Substitutions in an antibody Fv modelled against a biotin/lipoyl attachment domain

The target is a biotin/lipoyl attachment domain-containing protein from an unclassified Desulfotomaculum.

Target sequence: MGKPVNAPMAGKILEIFVKVGDRVKKNDAIVMMETMKMNVRMFAPEDGIVKTVNVSPMENVKVNTTLITLG

Starting Fv, numbered sequentially along each chain: VH: EVKLVESGGGLVKPGGSLKLSCTASGISISHSEMSWVRQIPEKRLEWVASIISPSYIDYPDSVKGRFTISRDNVRNILYLQMSSLRSEDTALYYCARGYALDYWGQGTLVTVSS VL: DIVMTQAAFSNPVTLGTSASISCRSTKSVLDILGIQSLYWYLQKPGQSPQLLIYQGSIRASGVPDRFSSSGSGTDFTLRISRVEAEDVGVYYCAQDVEVPLTFGGGTKLEIK

Co-folded model of the target and the binder:
């Protein structure tokens, strides 16, 4: 089971920069969100391989919604 | 070990064009935010372009419409296509990795002079 | 645009003592997530800039703990304790809370 990367606040997913199987490094951008009418980059908290992508573009999410999981 | 090496600088006349390259090794640049930053020797650093994805590219007004950042994820190369060059574009051009600019190349010199 | 202001020179310091470098911005660099989007870089003579501090106070990998940054909002101070000869160079602050990303003019650290 992968380690989740969760939304820090409610917002809308604008773009997902990664797909299942991608190798990422810490601080790579994984998702662009819109929150409070501002674009906010979401970053990988550590090196890993994307195991799941749990959101879709234009989806509204709540705080702690899982964005991706890393293995 | 992460390494960034810029190339493609040179002397060009005003109004001319030049394409810079930044070859990355030790990381894949496909998921990194990548930037170009320029510096007139011993003067202010100026950000000139960033790319996260084809949909998230930014430029300052000073170069918008004249410069285009892009990357080739297969070859692991970042590009800066510069056109309509002006004397004030003369600078050492660095590529840098990450939102915090945690790795920098050695720079490639662009001189715009008539 | 957010203007980042630094003095061009620090007071010269004696090796082994402390130095402080100030940075001021025309607007708060606090982002909507509550993170100070403030960065410090060192450019040693003849070298490219290197990251020292990100997100207001976090030391980059490999940066000694004698470097620290304090402050919030519009006023930040980089402190270097036990200054060494290798610390000579120009220190830049920068913000990334809004586009365009902007750098201060740099502060040259001198050893007396």
């Amino acid at each position: 089971m992968g380690k989740p990367v969760n939304a820090p606040m409610a917002g809308k997913i604008l773009e997902i920069f990664v797909k299942v199987g991608d190798r990422v490094k810490k601080n790579d951008a994984i998702v662009m969100m819109e929150t409070m009418k501002m674009n906010v980059r979401m970053f990988a908290p550590e090196d890993g391989i994307v195991k799941t992508v749990n959101v879709s573009p234009m989806e509204n999410v709540k705080v702690n919604t899982t964005l991706i999981t890393l293995g | 070990e992460v390494k960034l090496v810029e190339s493609g600088g040179g002397l060009v006349k005003p109004g001319g064009s030049l394409k810079l390259s930044c070859t990355a090794s030790g990381i894949s640049i496909s998921h990194s935010e990548m930037s170009w930053v320029r510096q007139i020797p011993e003067k202010r650093l100026e950000w000139v372009a960033s790319i996260i994805s084809p949909s998230y590219i930014d430029y300052p007004d000073s170069v918008k419409g004249r410069f285009t950042i892009s990357r080739d994820n297969v070859r692991n190369i970042l590009y800066l296509q510069m056109s309509s060059l002006r004397s004030e574009d003369t600078a050492l051009y660095y590529c840098a990795r990450g939102y915090a600019l945690d790795y920098w190349g050695q720079g490639t010199l662009v001189t715009v002079s008539s | 645009d957010i203007v980042m202001t630094q003095a061009a020179f620090s007071n010269p310091v004696t090796l082994g003592t402390s130095a402080s470098i100030s940075c001021r911005s025309t607007k708060s660099v606090l982002d909507i997530l509550g993170i100070q989007s403030l960065y410090w870089y060192l450019q040693k003579p003849g070298q490219s800039p290197q990251l020292l501090i990100y997100q207001g106070s976090i030391r980059a990998s490999g940066v000694p703990d004698r470097f620290s940054s304090s402050g919030s909002g519009t006023d930040f101070t980089l402190r270097i304790s036990r200054v060494e000869a290798e610390d000579v160079g120009v220190y830049y602050c920068a913000q990334d809370v809004e586009v365009p990303l902007t750098f201060g003019g740099g502060t040259k650290l001198e050893i007396k």

All structures and binding effects described here are computed predictions, not measurements.

Trial 1 makes the substitution light I32→Q in CDR-L1, where the isoleucine rests against target T35, M38 and V40. The change is predicted to hurt binding. The variant cannot be placed reliably on the target, but a polar amide is plausibly a poor partner for this largely nonpolar patch. The starting design remains the incumbent, the best design so far.

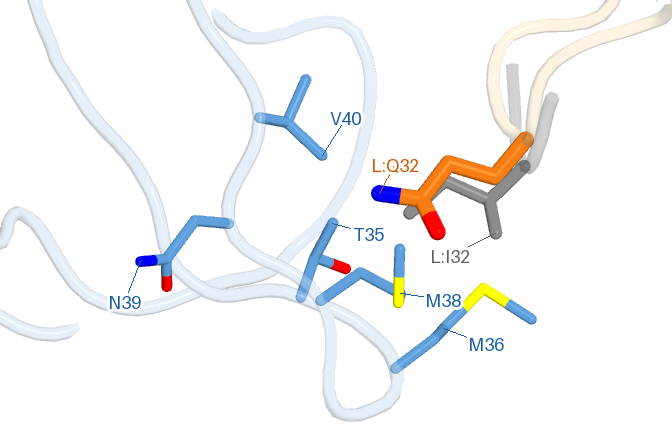
Light I32→Q beside target T35, M38 and V40, with the old side chain gray, the new one orange and target residues blue. Throughout, dashed lines are the polar contacts of just the one model drawn; the discussion ignores those that don't recur across predictions.

Trial 2 combines heavy Y56→R in CDR-H2 with light D96→E in CDR-L3. The tyrosine lies against target E15, F17 and M32, and the aspartate forms a salt bridge with target R41. Modelled in complex, the variant appears to be a weaker binder and is dropped. Heavy R56 pairs with E15 and still touches F17 and M32, while light E96 keeps the bridge. The new charge pair may not repay the loss of an aromatic ring, or the longer acid may fit less well.

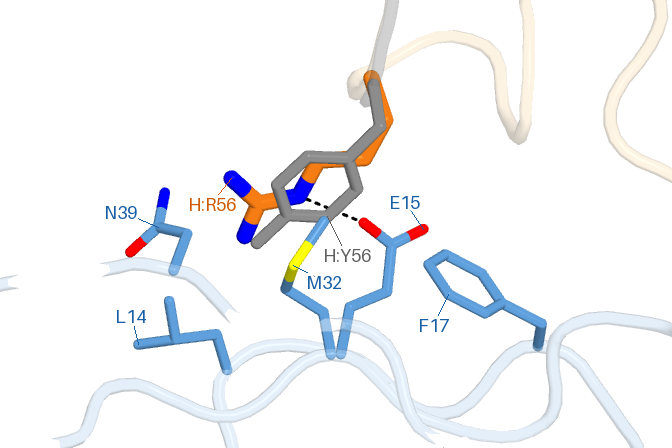
Heavy Y56→R beside target E15, F17 and M32.

Trial 3 tests heavy Y56→F, at the same contact with target E15, F17 and M32, together with light S37→A in CDR-L1, which has no persistent target contact. Tighter binding is computed, and the pair becomes the incumbent. Heavy F56 additionally reaches target L14, and heavy H31 gains a hydrogen bond to the backbone of target F17. A ring without a hydroxyl probably suits this mostly hydrophobic surface, although light A37, still out of contact, could contribute indirectly.

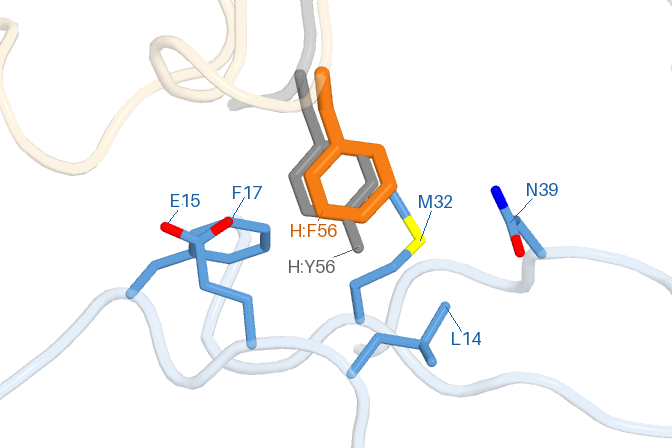
Heavy Y56→F beside target L14, E15, F17 and M32.

Trial 4 pairs heavy E33→D in CDR-H1 with light I32→Y. The glutamate forms a salt bridge with target R41, and the isoleucine now contacts target M36, M38 and V40. The variant is predicted to bind far worse and is rejected. No dependable complex emerges. The shorter acid may fall short of R41, or the tyrosine may crowd the methionines.

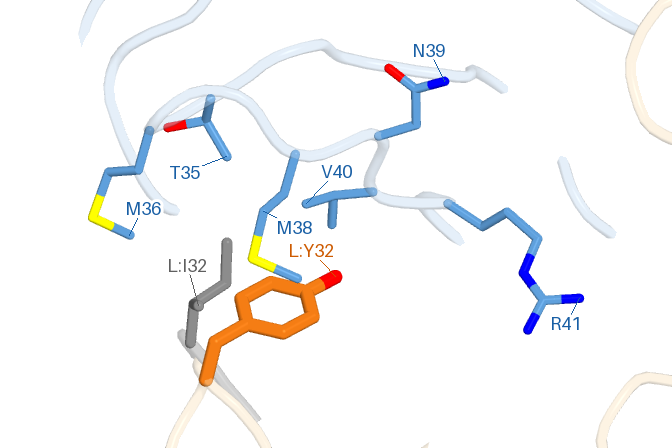
Light I32→Y beside target M36, M38 and V40.

Trial 5 introduces heavy H31→Y in CDR-H1 and light Y54→R in the framework. The histidine touches target V18, D22 and D28 and hydrogen-bonds to D22 and the backbones of F17 and A29, while the tyrosine hydrogen-bonds to target K26. Predicted affinity decreases relative to the incumbent, which stands. Heavy Y31 keeps most of these contacts but loses the bond to F17, and light R54 puts a positive charge near K26. Either the missing bond or the repulsion could be responsible.

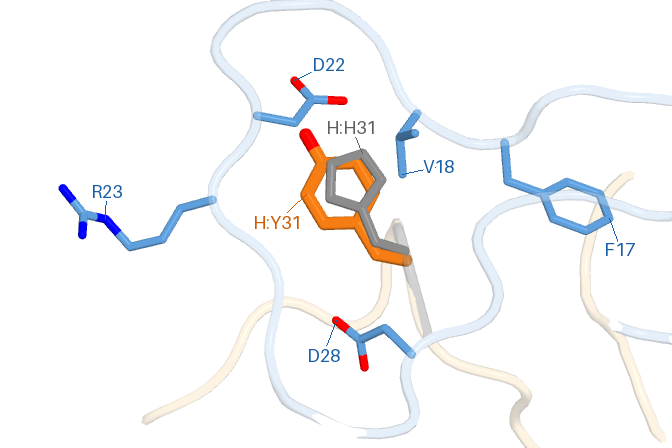
Heavy H31→Y beside target F17, V18, D22 and D28.

Trial 6 changes the binder by heavy S32→G in CDR-H1 and light L33→N in CDR-L1. The serine hydrogen-bonds to target D28, and the leucine sits against target P8, M9 and V40. Predicted binding is impaired, and neither is kept. Heavy G32 only grazes D28, light N33 only grazes M9 and V40, and heavy H31 loses its hold on F17, D28 and A29. Glycine may loosen the loop, and asparagine probably covers the nonpolar patch poorly.

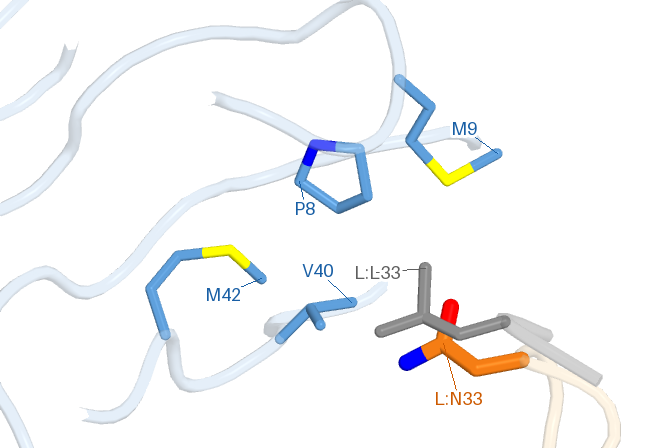
Light L33→N beside target P8, M9 and V40.

Trial 7 makes heavy S53→Y alone, replacing a CDR-H2 serine that hydrogen-bonds to target E15 and touches F17. This is predicted to hurt binding severely and is discarded. The modelled arrangement is too uncertain to assign contacts. A large ring probably has no room where the small hydroxyl side chain meets E15.

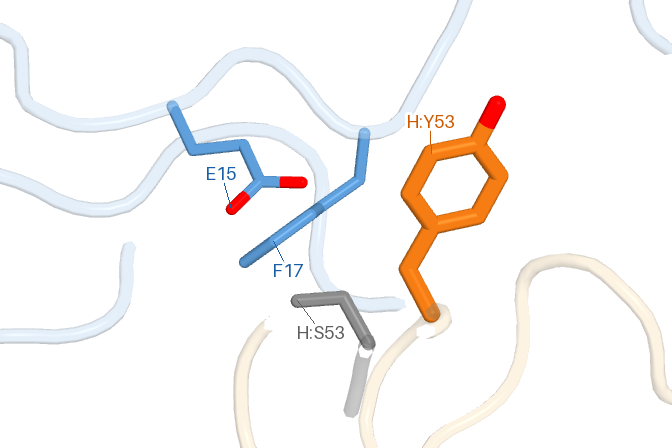
Heavy S53→Y beside target E15 and F17.

Trial 8 combines heavy S30→R in CDR-H1 with heavy L101→F in CDR-H3, neither of which contacts the target consistently. The modelled variant appears to be a stronger binder and takes over as the incumbent. Heavy R30 forms a salt bridge with target D22, though it also approaches the positively charged target K19, and heavy F101 stays out of contact. The added charge pair may help, but so might altered packing within the antibody.

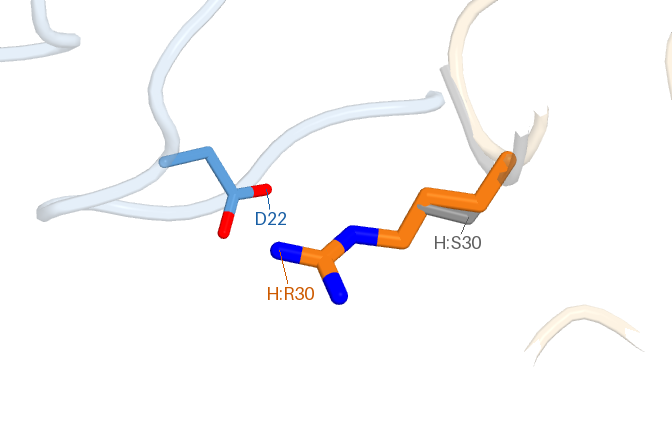
Heavy S30→R beside target D22.

Trial 9 tests heavy I52→K in CDR-H2 with light L33→H. The isoleucine lies against target F17 and R41, and the leucine against target P8, M9 and V40. Much weaker binding is computed, so the incumbent is unchanged. The variant has no well-defined position on the target. Both substitutions put polar groups at hydrophobic contacts, and the lysine might also be repelled by R41.

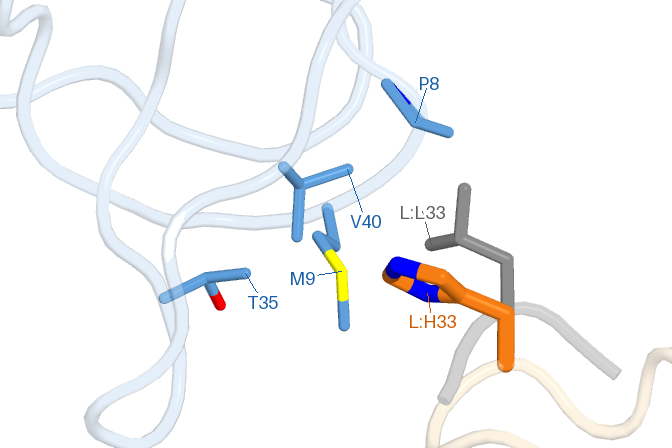
Light L33→H beside target P8, M9 and V40.

Trial 10 makes heavy Y99→T in CDR-H3, where the tyrosine rests on target N27 and F43. The variant is predicted to bind worse and is set aside. Threonine touches F43 but not N27, and heavy H31 loses contact with target V18, D28 and A29. The broad ring seems to fill this site and may help seat the neighbouring loop.

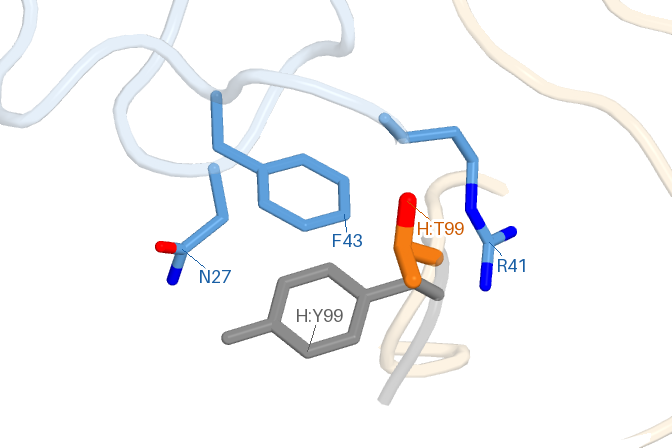
Heavy Y99→T beside target N27 and F43.

Trial 11 pairs heavy Y99→L, at the same contact with target N27 and F43, with light I32→K, where the isoleucine touches target M38 and V40. Predicted affinity falls steeply, and the incumbent holds. Heavy L99 retains only F43 and light K32 only M38. Light Y54 gains a hydrogen bond to target K26, but heavy H31 loses its contacts with F17, D28 and A29. Reduced packing and a charge on a nonpolar patch may both contribute.

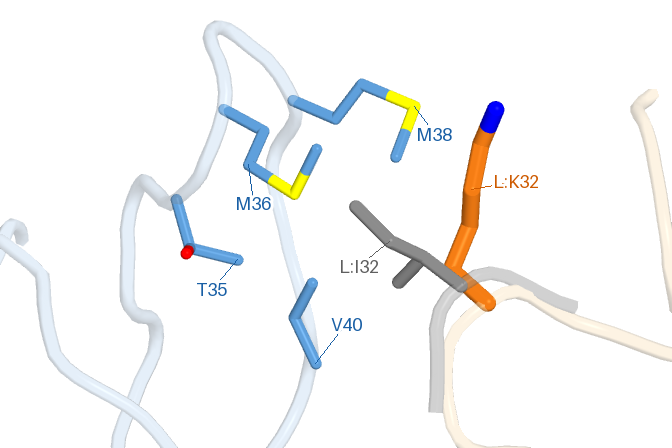
Light I32→K beside target M38 and V40.

Trial 12 changes the binder by heavy R97→W in CDR-H3, where the arginine forms a salt bridge with target D28. No net effect on binding is predicted, and the incumbent keeps its arginine. The tryptophan merely brushes target K25, K26 and D28. The bridge therefore seems dispensable, perhaps because it is worth little once the cost of shedding water is paid.

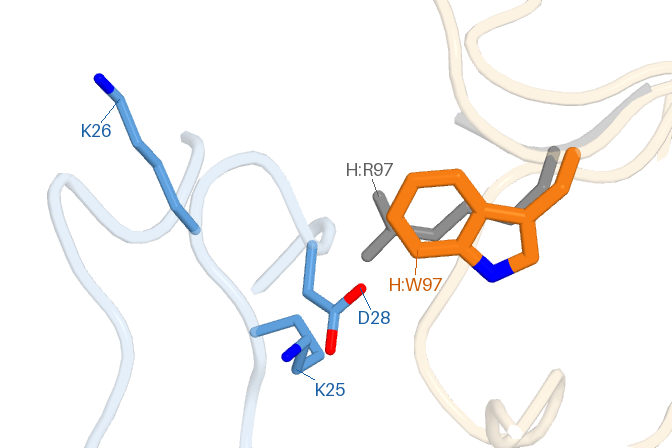
Heavy R97→W beside target K25, K26 and D28.

Trial 13 introduces heavy R97→D and heavy Y99→L, replacing the partner of target D28 and the ring on target N27 and F43. The pair is predicted to hurt binding and is not adopted. Heavy D97 forms a salt bridge with target K25, heavy S32 gains a hydrogen bond to the same lysine, and heavy L99 touches both N27 and F43. The contacts do not explain the decline, though the lost ring or an acid near D28 might.

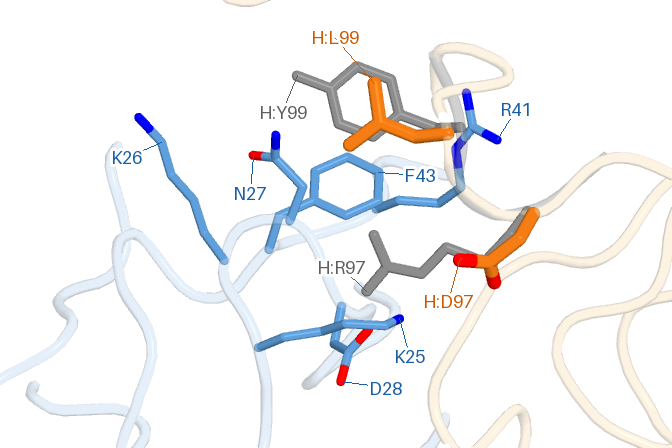
Heavy Y99→L and heavy R97→D beside target K25, N27, D28 and F43.

Trial 14 makes heavy S32→A alone, where the serine hydrogen-bonds to target D28. In the modelled complex the variant appears to be a much stronger binder, and it becomes the incumbent. Alanine makes only slight contact with D28, and heavy R30 no longer sits close to target K19. These changes do not readily account for so large a gain. A methyl group may support the loop's shape without the cost of burying a hydroxyl.

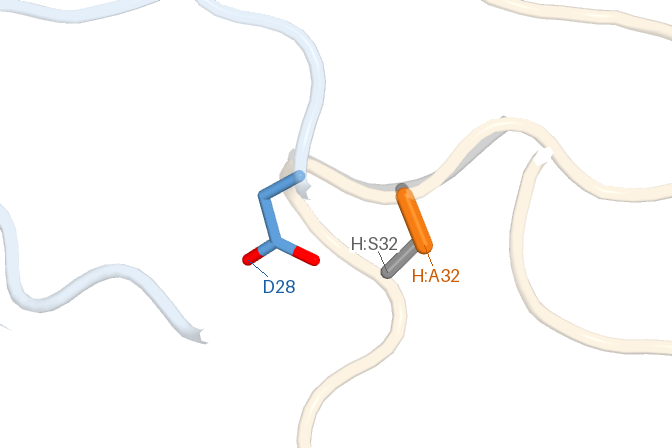
Heavy S32→A beside target D28.

Trial 15 combines heavy A32→T with light D96→V. The alanine grazes target D28, and the aspartate pairs with target R41. Far weaker binding is computed, and both are rejected. Threonine likewise grazes D28, while valine has no lasting target contact. Heavy H31 exchanges its bonds to target F17 and D22 for one to the R23 backbone and leaves V24, and heavy R30 sits by K19 and pairs with D22. The lost R41 bridge and a loop displaced by the branched threonine are both plausible causes.

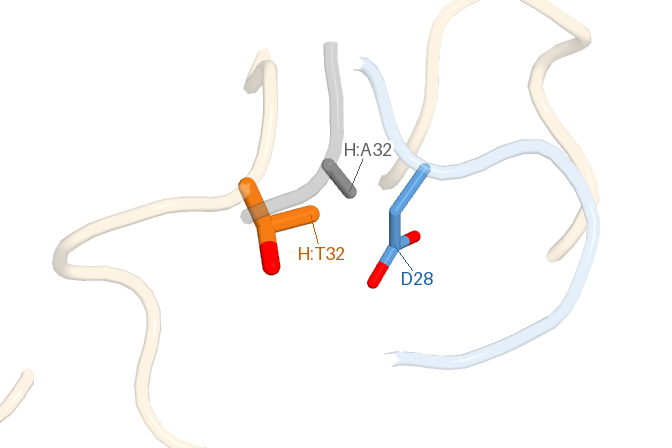
Heavy A32→T beside target D28.

Trial 16 tests heavy H31→A. The histidine contacts target V18, D22, V24 and D28 and hydrogen-bonds to D22 and the backbones of F17 and A29. The variant is predicted to bind much worse and is dropped. Alanine keeps only the D28 contact and the backbone-to-backbone bond with A29, and light L33 loses target P8. Heavy R30 pairs with D22 and lies against K19, without making up the difference. The imidazole appears to be an anchor, supplying both packing and hydrogen bonds.

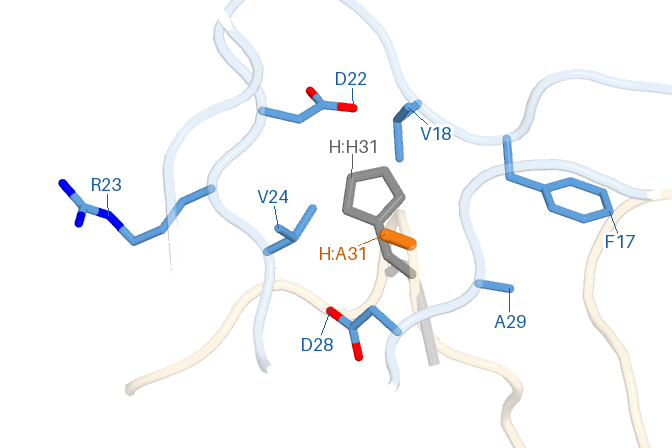
Heavy H31→A beside target F17, V18, D22, V24, D28 and A29.

Trial 17 pairs heavy S53→M with heavy Y99→S. The serine engages target E15 and F17, and the tyrosine target N27 and F43. Predicted affinity decreases sharply, leaving the incumbent in place. The complex cannot be modelled with confidence. The result agrees with the earlier single substitutions, which suggest that heavy 53 tolerates bulk poorly and heavy 99 benefits from its ring.

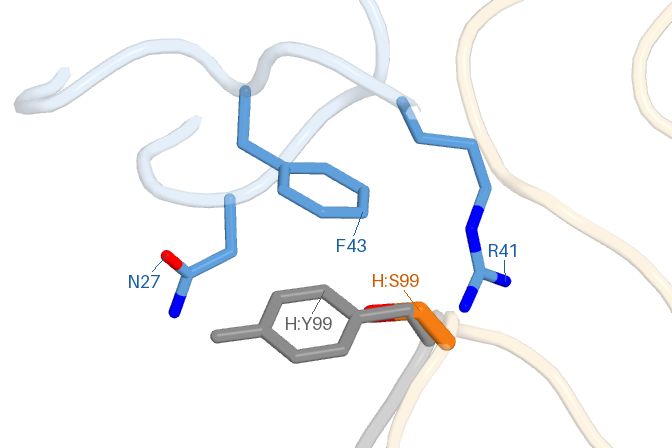
Heavy Y99→S beside target N27 and F43.

Trial 18 changes the binder by heavy F56→Y and heavy Y99→M. The phenylalanine touches target L14, E15, F17 and M32, and the tyrosine target N27 and F43. Predicted binding is impaired, and the pair is not kept. Heavy Y56 loses L14 and heavy M99 loses N27, so reduced packing at either site could be the cause.

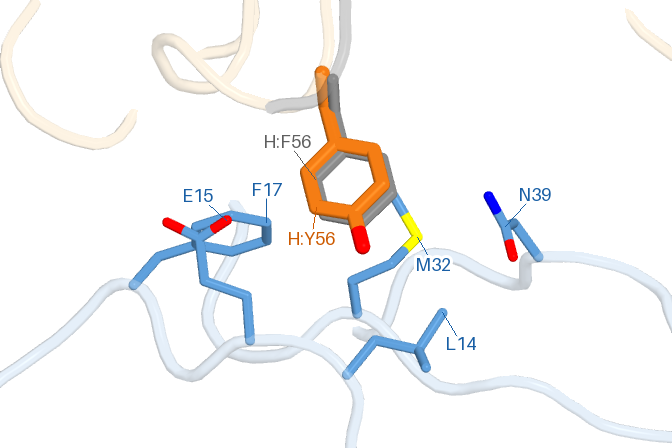
Heavy F56→Y beside target L14, E15, F17 and M32.

The best design overall is that of trial 14, carrying heavy S30→R, S32→A, Y56→F and L101→F and light S37→A. Its interface is modelled with confidence, and it is predicted to bind far better than the starting Fv.

Final sequence: VH: EVKLVESGGGLVKPGGSLKLSCTASGISIRHAEMSWVRQIPEKRLEWVASIISPSFIDYPDSVKGRFTISRDNVRNILYLQMSSLRSEDTALYYCARGYAFDYWGQGTLVTVSS VL: DIVMTQAAFSNPVTLGTSASISCRSTKSVLDILGIQALYWYLQKPGQSPQLLIYQGSIRASGVPDRFSSSGSGTDFTLRISRVEAEDVGVYYCAQDVEVPLTFGGGTKLEIK

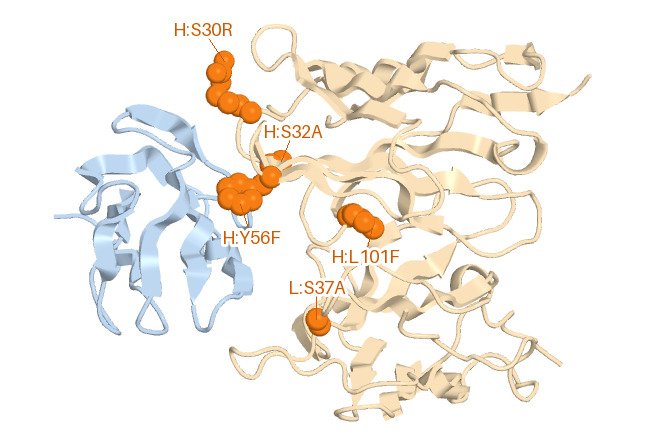
The final complex, with the target pale blue, the binder pale orange and side chains that differ from the start shown as orange spheres.

The predictions favor histidine at heavy 31, bonded to target D22 and the F17 backbone, with alanine beside it at heavy 32. They also favor a small hydroxyl side chain at heavy 53 facing target E15, and tyrosine at heavy 99 over target N27 and F43. Each of these preferences has support from a single substitution.

Mostly from paired substitutions, and so less firmly, the predictions favor phenylalanine at heavy 56 and isoleucine at heavy 52 around target F17, and aliphatic side chains at light 32 and 33 over target P8, M9, M36, M38 and V40. Glutamate at heavy 33 and aspartate at light 96, both paired with target R41, appear worth retaining. Arginine at heavy 30 may help, although its bridge to target D22 is absent from the final model, and heavy 97 accepts tryptophan in place of arginine.

The predictions disfavor polar or charged groups on the hydrophobic patches, bulk at heavy 53, loss of the rings at heavy 31 and 99, and possibly positive charge near target K26 or R41. An added salt bridge or hydrogen bond does not by itself imply better predicted binding to this target.